# Recognition of a KARI Rossmann domain by a nanobody

An exposed strand poses a double chemical problem: its backbone needs hydrogen-bond partners, while the nonpolar side chains around it need cover from water. Such a strand, flanked by helices, forms the site on this target, a KARI N-terminal Rossmann domain-containing protein from Paenibacillaceae.

Target: MMAIQKELRGKTVAVLGYSEDGADYAKHLREQGVKVVIGLREVDTMWPQAERDGFRVMNLWNAVGASDIIQVW

Starting nanobody: QVQLVESGGGLVQPGGSLRLSCVASGFSISSPSVTLLGWFRQAPGKEREGLSLILYHGGTTTSYSDSVKGRFTISRDNAKNTVYLQMNSLKPEDTAVYYCVANRESGGLGFRYWGQGTQVTVSS

The predicted pose of the binder on its target:
Amino acid sequence: MMAIQKELRGKTVAVLGYSEDGADYAKHLREQGVKVVIGLREVDTMWPQAERDGFRVMNLWNAVGASDIIQVW
Amino acid sequence: QVQLVESGGGLVQPGGSLRLSCVASGFSISSPSVTLLGWFRQAPGKEREGLSLILYHGGTTTSYSDSVKGRFTISRDNAKNTVYLQMNSLKPEDTAVYYCVANRESGGLGFRYWGQGTQVTVSS
């Protein structure tokens, strides 16, 4: 069960990792109007794909610092 | 009530060593709900900078920023509910307030908590 809860209103969620499950989670949150950033290591080969999917992508440190909620995938 | 309390800061000479402690209360750092433990720092006039993270997802991944790789080591002692940062070969540019961070799932959401900070001063 994806957590589309009122606690997410006005919050920024960092999704750390862009595997198939992480990407699906991030897309689901975006569809529900939640602010999402993707946190990846700079060398992560999924960085270009996350950007092509329309997400703001940051390194792990910046994603942790810019978010209220962190989901690790 | 969740709380993180840092200690072990102080004044140290360049080249010296210091070990910071972060004691958690209100939750166990070994709980499966804990997905991230780490250390950040903030120098005067600068943004908060990440130093080290332990990520828990199917396994354990430890990362260090380039500025501290080889000099700093994150560790934990579950029995004492404490996260450590061992800092070696300290430089004046390491002067900052050091913060411990945890991310903890509750009700399907991961909530991030910061400690109050401990001052480290490396004399120049």

All structures and binding effects here are computed, not measured. Numbering is sequential along each chain, without antibody conventions. Each variant edits the reference, the best binder so far.

Initially, the binder's CDR3 loop follows target Ile69 to Gln71, CDR1 and CDR2 meet target Val72, and framework residues cover target Trp61 and Val64.

1. With T35V, H57W, N103M and E105G, binding would probably be compromised. The edits replace His57 and Asn103, which hydrogen-bond to the backbone of target Trp73 and Ile70. Losing those partners may matter, but the variant cannot be placed reliably.

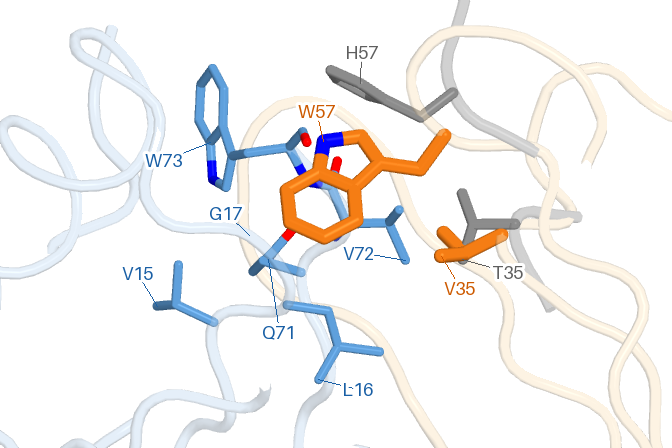
H57W and T35V overlaid on the reference pose near target Val72 and Trp73, with old side chains gray, new ones orange and target residues blue. Each close-up shows one of several predicted models, with close polar atoms joined by dashes; the description keeps to bonds found in a majority of the models.

2. After N103I and L109V, a large loss in affinity is predicted. No dependable structure results, but isoleucine cannot reproduce the side-chain bond to target Ile70, and valine may fall short of target Glu7 and Leu8.

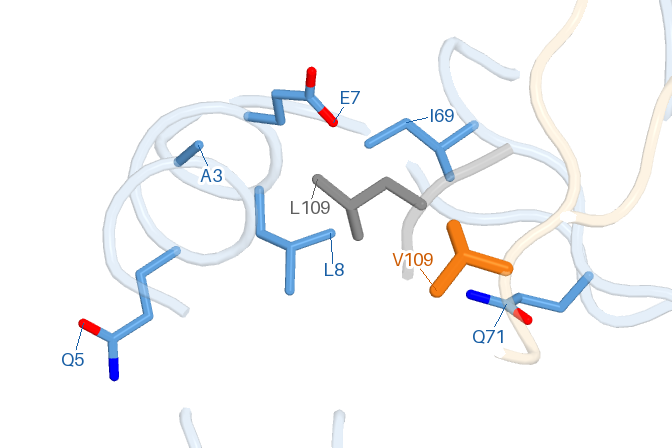
L109V beside target Glu7 and Leu8.

3. Modeling suggests that, upon L53W and R112Q, the binder roughly retains its affinity. Tryptophan extends the packing from target Trp61 to Leu60 and Val64, while glutamine keeps arginine's bonds to the backbone of target Val64 and Ser67. Binder Thr35 loses its packing and Asn103 its bond, possibly offsetting any benefit. Neither edit is kept.

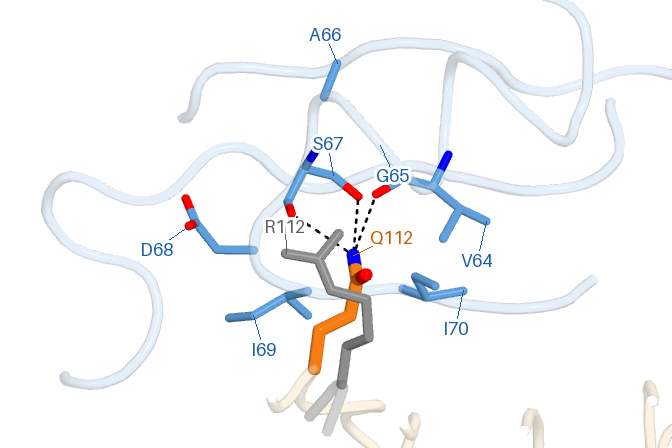
R112Q beside target Val64, Ser67 and Asp68.

4. If H57G and G110P were made, binding would probably be severely compromised. The bound arrangement is uncertain. Glycine removes the ring lying against target Val72 and Trp73, and proline, lacking an amide hydrogen, may disrupt backbone pairing with target Ile70.

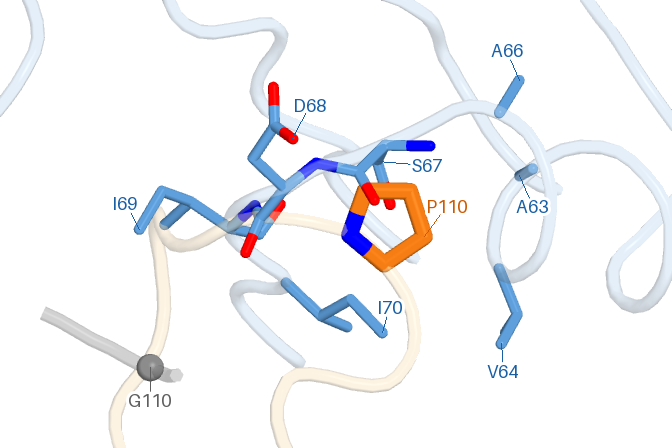
G110P overlaid on the reference pose near target Ile69 and Ile70.

5. After L36F and G110T, predicted affinity falls sharply, and no clear binding mode emerges. Phenylalanine may crowd target Leu16, Val64 and Ile70, which leucine only grazes, or branched threonine may disturb the backbone bond to target Ile70.

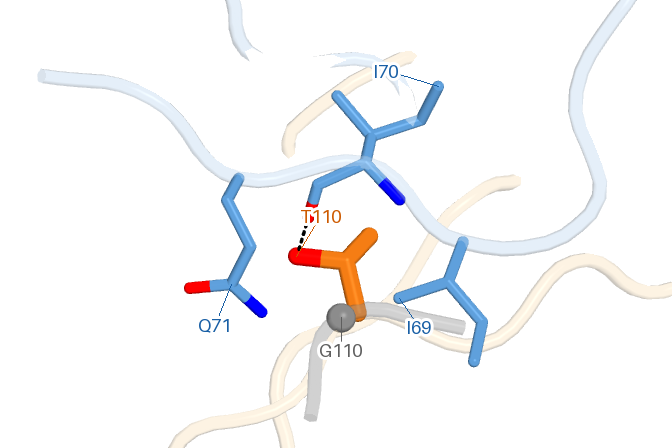
G110T beside target Ile69, Ile70 and Gln71.

6. Modeling suggests that, upon E105I and F111Y, the binder gains greatly in affinity. Tyrosine preserves the ring's packing on target Ile69 and adds a hydrogen bond to target Glu7, a natural hydroxyl acceptor. Binder Leu55 and Leu109 also gain packing. Binder Ile105 has no lasting contact, though its contribution cannot be separated. This variant becomes the reference.

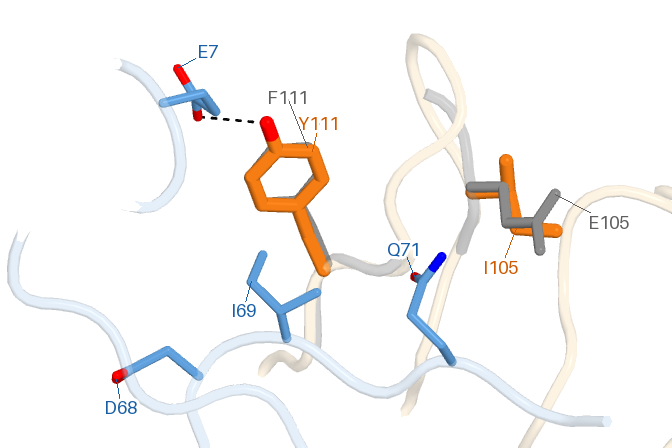
F111Y and E105I with target Glu7, Ile69 and Gln71.

7. With N103Y and R112N, binding would probably suffer badly. The complex is poorly defined, but tyrosine may be too large for asparagine's place at target Ile70, and asparagine too short for arginine's bonds to target Val64 and Ser67.

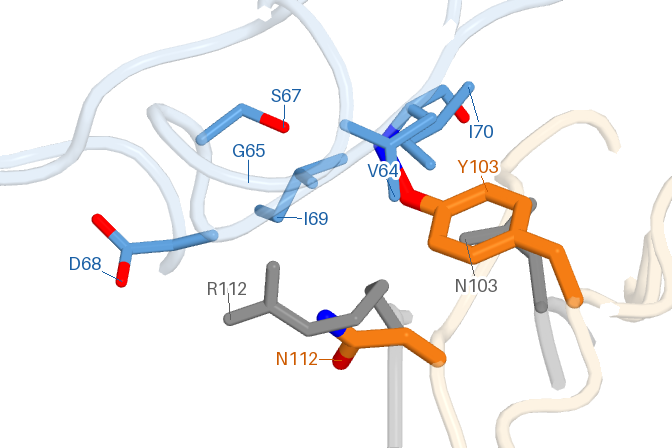
R112N and N103Y near target Val64, Ser67 and Ile70.

8. After H57S and R112K, the binder is expected to gain affinity. Serine gives up packing on target Val72 but still bonds to the Trp73 backbone, and lysine's ammonium group preserves the bonds to target Val64 and Ser67. These contacts do not explain the gain. Both edits enter the reference.

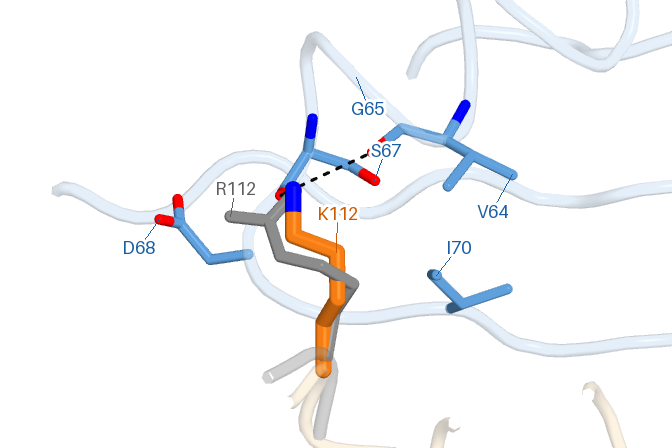
R112K beside target Val64, Ser67 and Asp68.

9. Modeling suggests that, upon S57H, R104P, G110M and K112R, the binder gains affinity. Arginine adds a bond to the backbone of target Gly65 and packs against Val64. Histidine bonds to target Val72 instead of Trp73, methionine keeps the backbone pairing with target Ile70, and proline makes no steady contact. Bonds to target Glu7 and Gln71 are lost, and no single edit can be credited. All four pass into the reference.

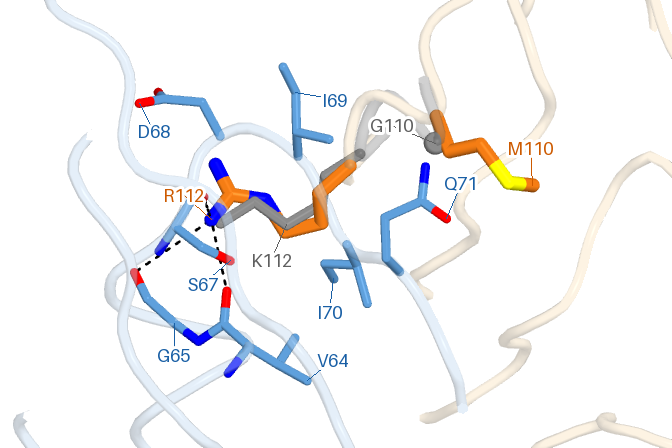
K112R and G110M with target Val64, Gly65 and Ile70.

10. If L55P, H57Y, N103G and L109F were made, binding would probably be much weaker. Without a trustworthy structure, plausible causes include losing leucine's cover of target Leu16, Leu60 and Val72, and asparagine's bond to target Ile70.

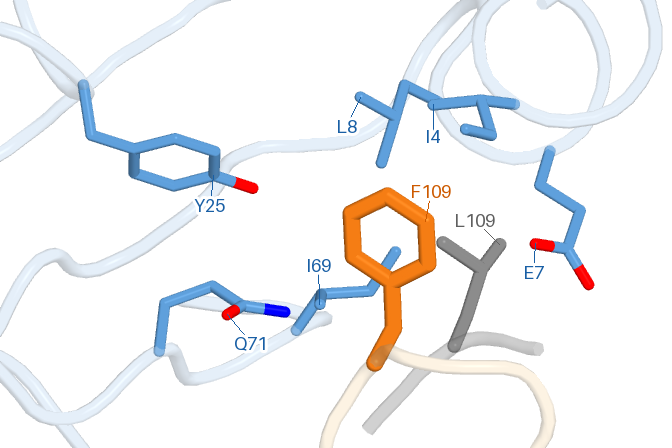
L109F beside target Glu7, Leu8 and Ile69.

11. After Y111N and R112Y, a large loss in affinity is expected, with the binder's placement unresolved. Asparagine removes the ring covering target Ile69, and tyrosine seems a poor substitute for a flexible cation among backbone carbonyls.

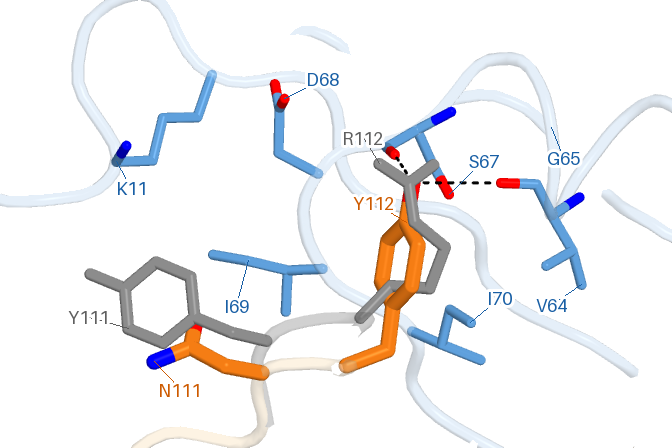
R112Y and Y111N near target Val64, Ser67 and Ile69.

12. Modeling suggests that, upon Y111W and R112I, the binder loses affinity. Tryptophan spreads from target Ile69 onto Lys11 and Asp68. Isoleucine keeps the main-chain bond to target Asp68 but forfeits those to Val64, Gly65 and Ser67, a loss the wider packing apparently cannot repay.

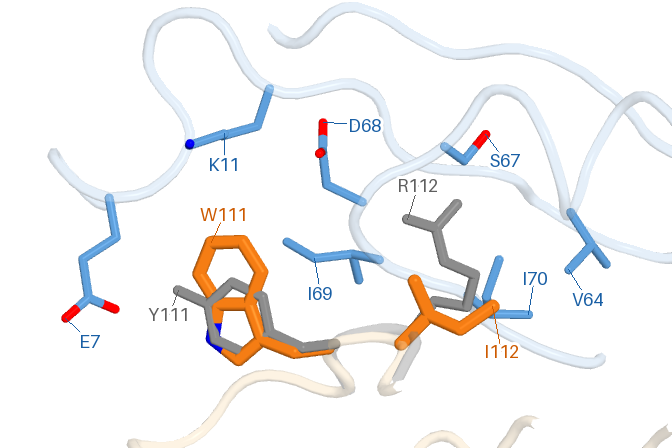
R112I and Y111W with target Lys11, Asp68 and Ile69.

13. With T35H, L53V, N103D and R112T, binding would probably be heavily compromised. No reliable complex is obtained. Aspartate lacks asparagine's donor for target Ile70, and threonine probably cannot reach the carbonyls that arginine serves.

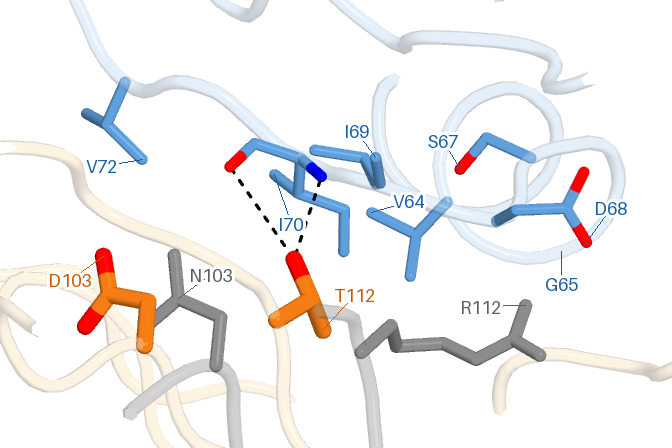
R112T and N103D near target Val64, Ser67 and Ile70.

14. After L55I and Y111F, predicted affinity drops. Isoleucine keeps target Val72 but loses Leu16 and Leu60, suggesting that the position of the branch matters. Phenylalanine still covers target Ile69, while binder His57 trades its bond to target Val72 for packing.

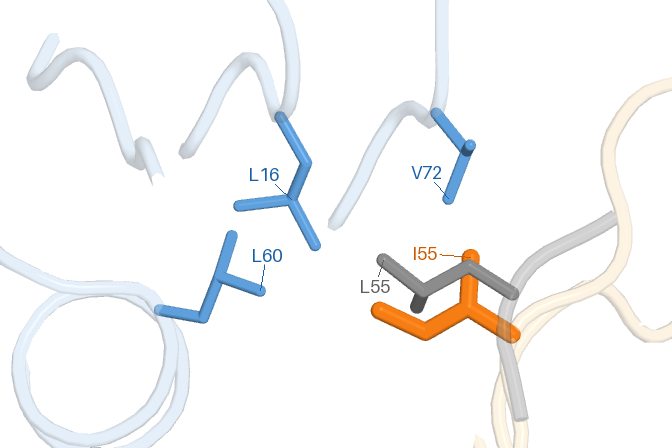
L55I beside target Leu16, Leu60 and Val72.

15. Modeling suggests that, upon H57S, T61S, M110G and R112K, affinity is about unchanged. Lysine reproduces arginine's contacts. The bond to target Val72 disappears, but those to Glu7 and Gln71 return, and binder Ser61 bonds to target Arg41. These exchanges may balance, and the reference stands.

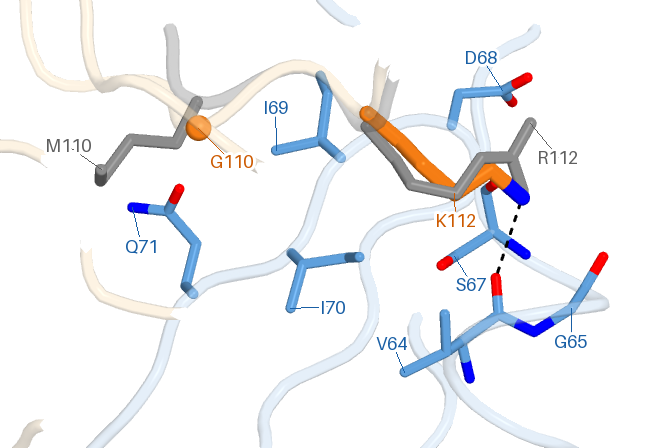
R112K and M110G with target Val64, Ile70 and Gln71.

16. If Y56M, H57M, M110I and R112D were made, binding would probably be greatly impaired. The geometry is uncertain, but aspartate offers negative charge and no side-chain donor to the carbonyls of target Val64, Gly65 and Ser67, a likely mismatch.

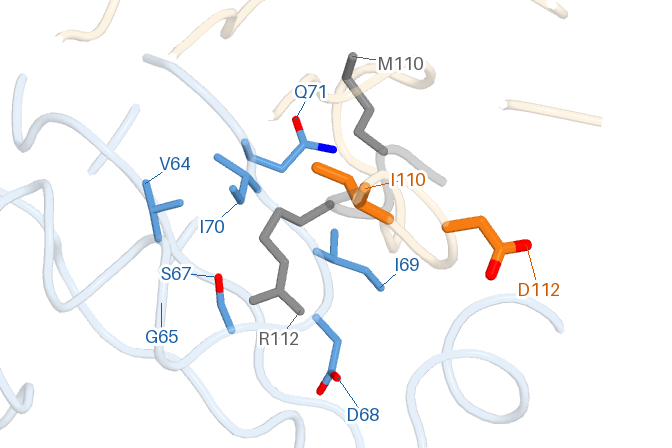
R112D and M110I overlaid on the reference pose near target Val64, Ser67 and Ile70.

17. After Y56I, M110G, Y111F and R112K, a loss in affinity is predicted. The edited positions keep their contacts, yet binder Phe40, Leu55 and Leu109 lose packing on target Trp61, Leu16 and Ile69, respectively. Since variant 15 tolerates M110G and R112K, suspicion falls on the other two edits.

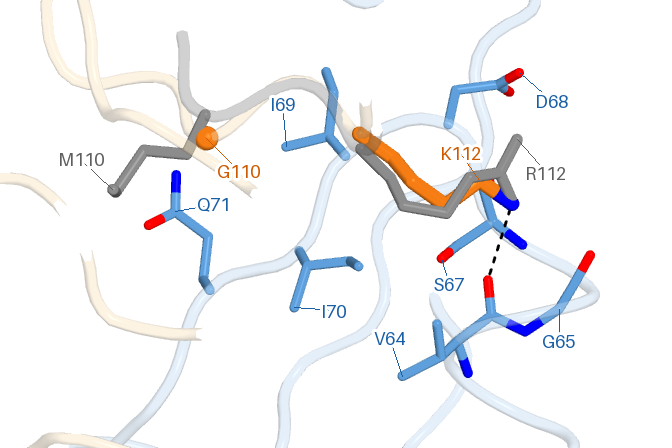
R112K and M110G near target Ser67, Asp68 and Ile70.

18. Modeling suggests that, upon G107D and R112K, the binder keeps about the same affinity. Binder position 107 has no persistent contact before or after, and lysine matches arginine's bonds and packing, so either cation appears to serve. The reference is unchanged.

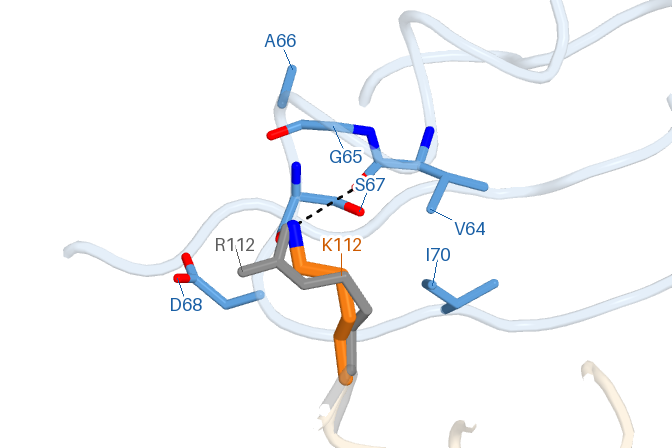
R112K beside target Val64, Gly65 and Ser67.

19. With T35Q, L53I, L55I and V101L, binding would probably be far weaker. Glutamine adds a bond to the backbone of target Val72, and binder positions 53 and 101 contact the target as before. However, binder Ile55 again misses target Leu16 and Leu60, and binder Arg112 stops packing on target Val64. Lost nonpolar cover may outweigh the added bond.

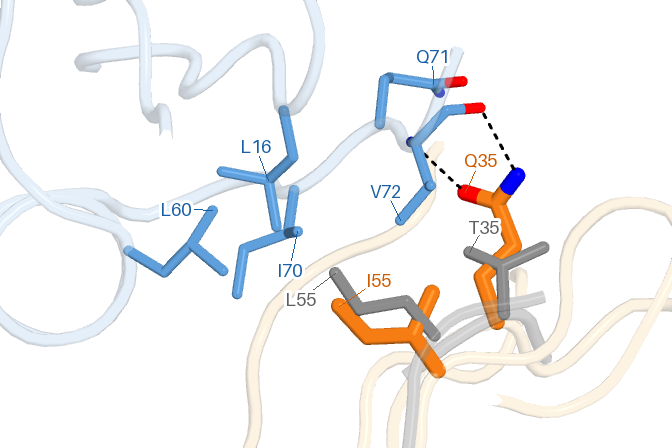
L55I and T35Q with target Leu16, Leu60 and Val72.

The best design is variant 9, which differs from the start by R104P, E105I, G110M and F111Y. Its interface is modeled with confidence, and its predicted binding is far better than the start's.

Final nanobody: QVQLVESGGGLVQPGGSLRLSCVASGFSISSPSVTLLGWFRQAPGKEREGLSLILYHGGTTTSYSDSVKGRFTISRDNAKNTVYLQMNSLKPEDTAVYYCVANPISGGLMYRYWGQGTQVTVSS

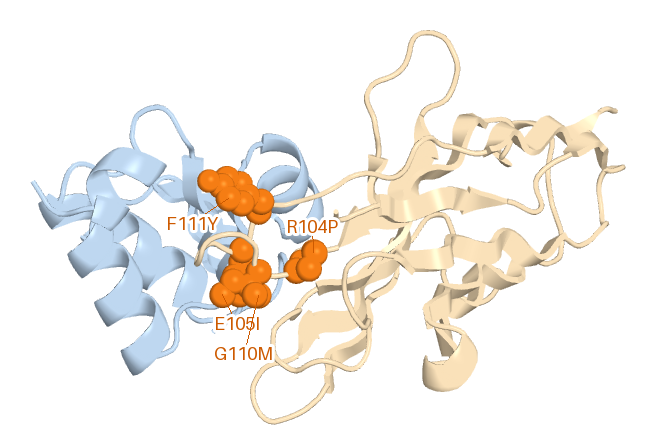
The final complex, with the target pale blue, the binder pale orange and side chains that differ from the start as orange spheres.

The predictions favor a binder that satisfies the target's backbone and covers the nonpolar groups beside it, although grouped edits leave each residue's share an inference. Binder position 112 suits a long hydrogen-bond donor directed at target Val64 to Ser67: arginine, lysine or possibly glutamine. Target Ile70 is served by binder Asn103 and the main chain at 110, where glycine or methionine fits. Binder position 57 accepts histidine or serine against target Trp73. For cover, the models favor a ring at binder position 111, preferably tyrosine, on target Ile69, with leucines at 55 and 109 over the patches around target Leu16 and Leu8.

They disfavor variants that replace binder Asn103, put short, acidic, aromatic or nonpolar side chains at 112, place proline or a β-branched residue at 55 or 110, or remove the ring at 111.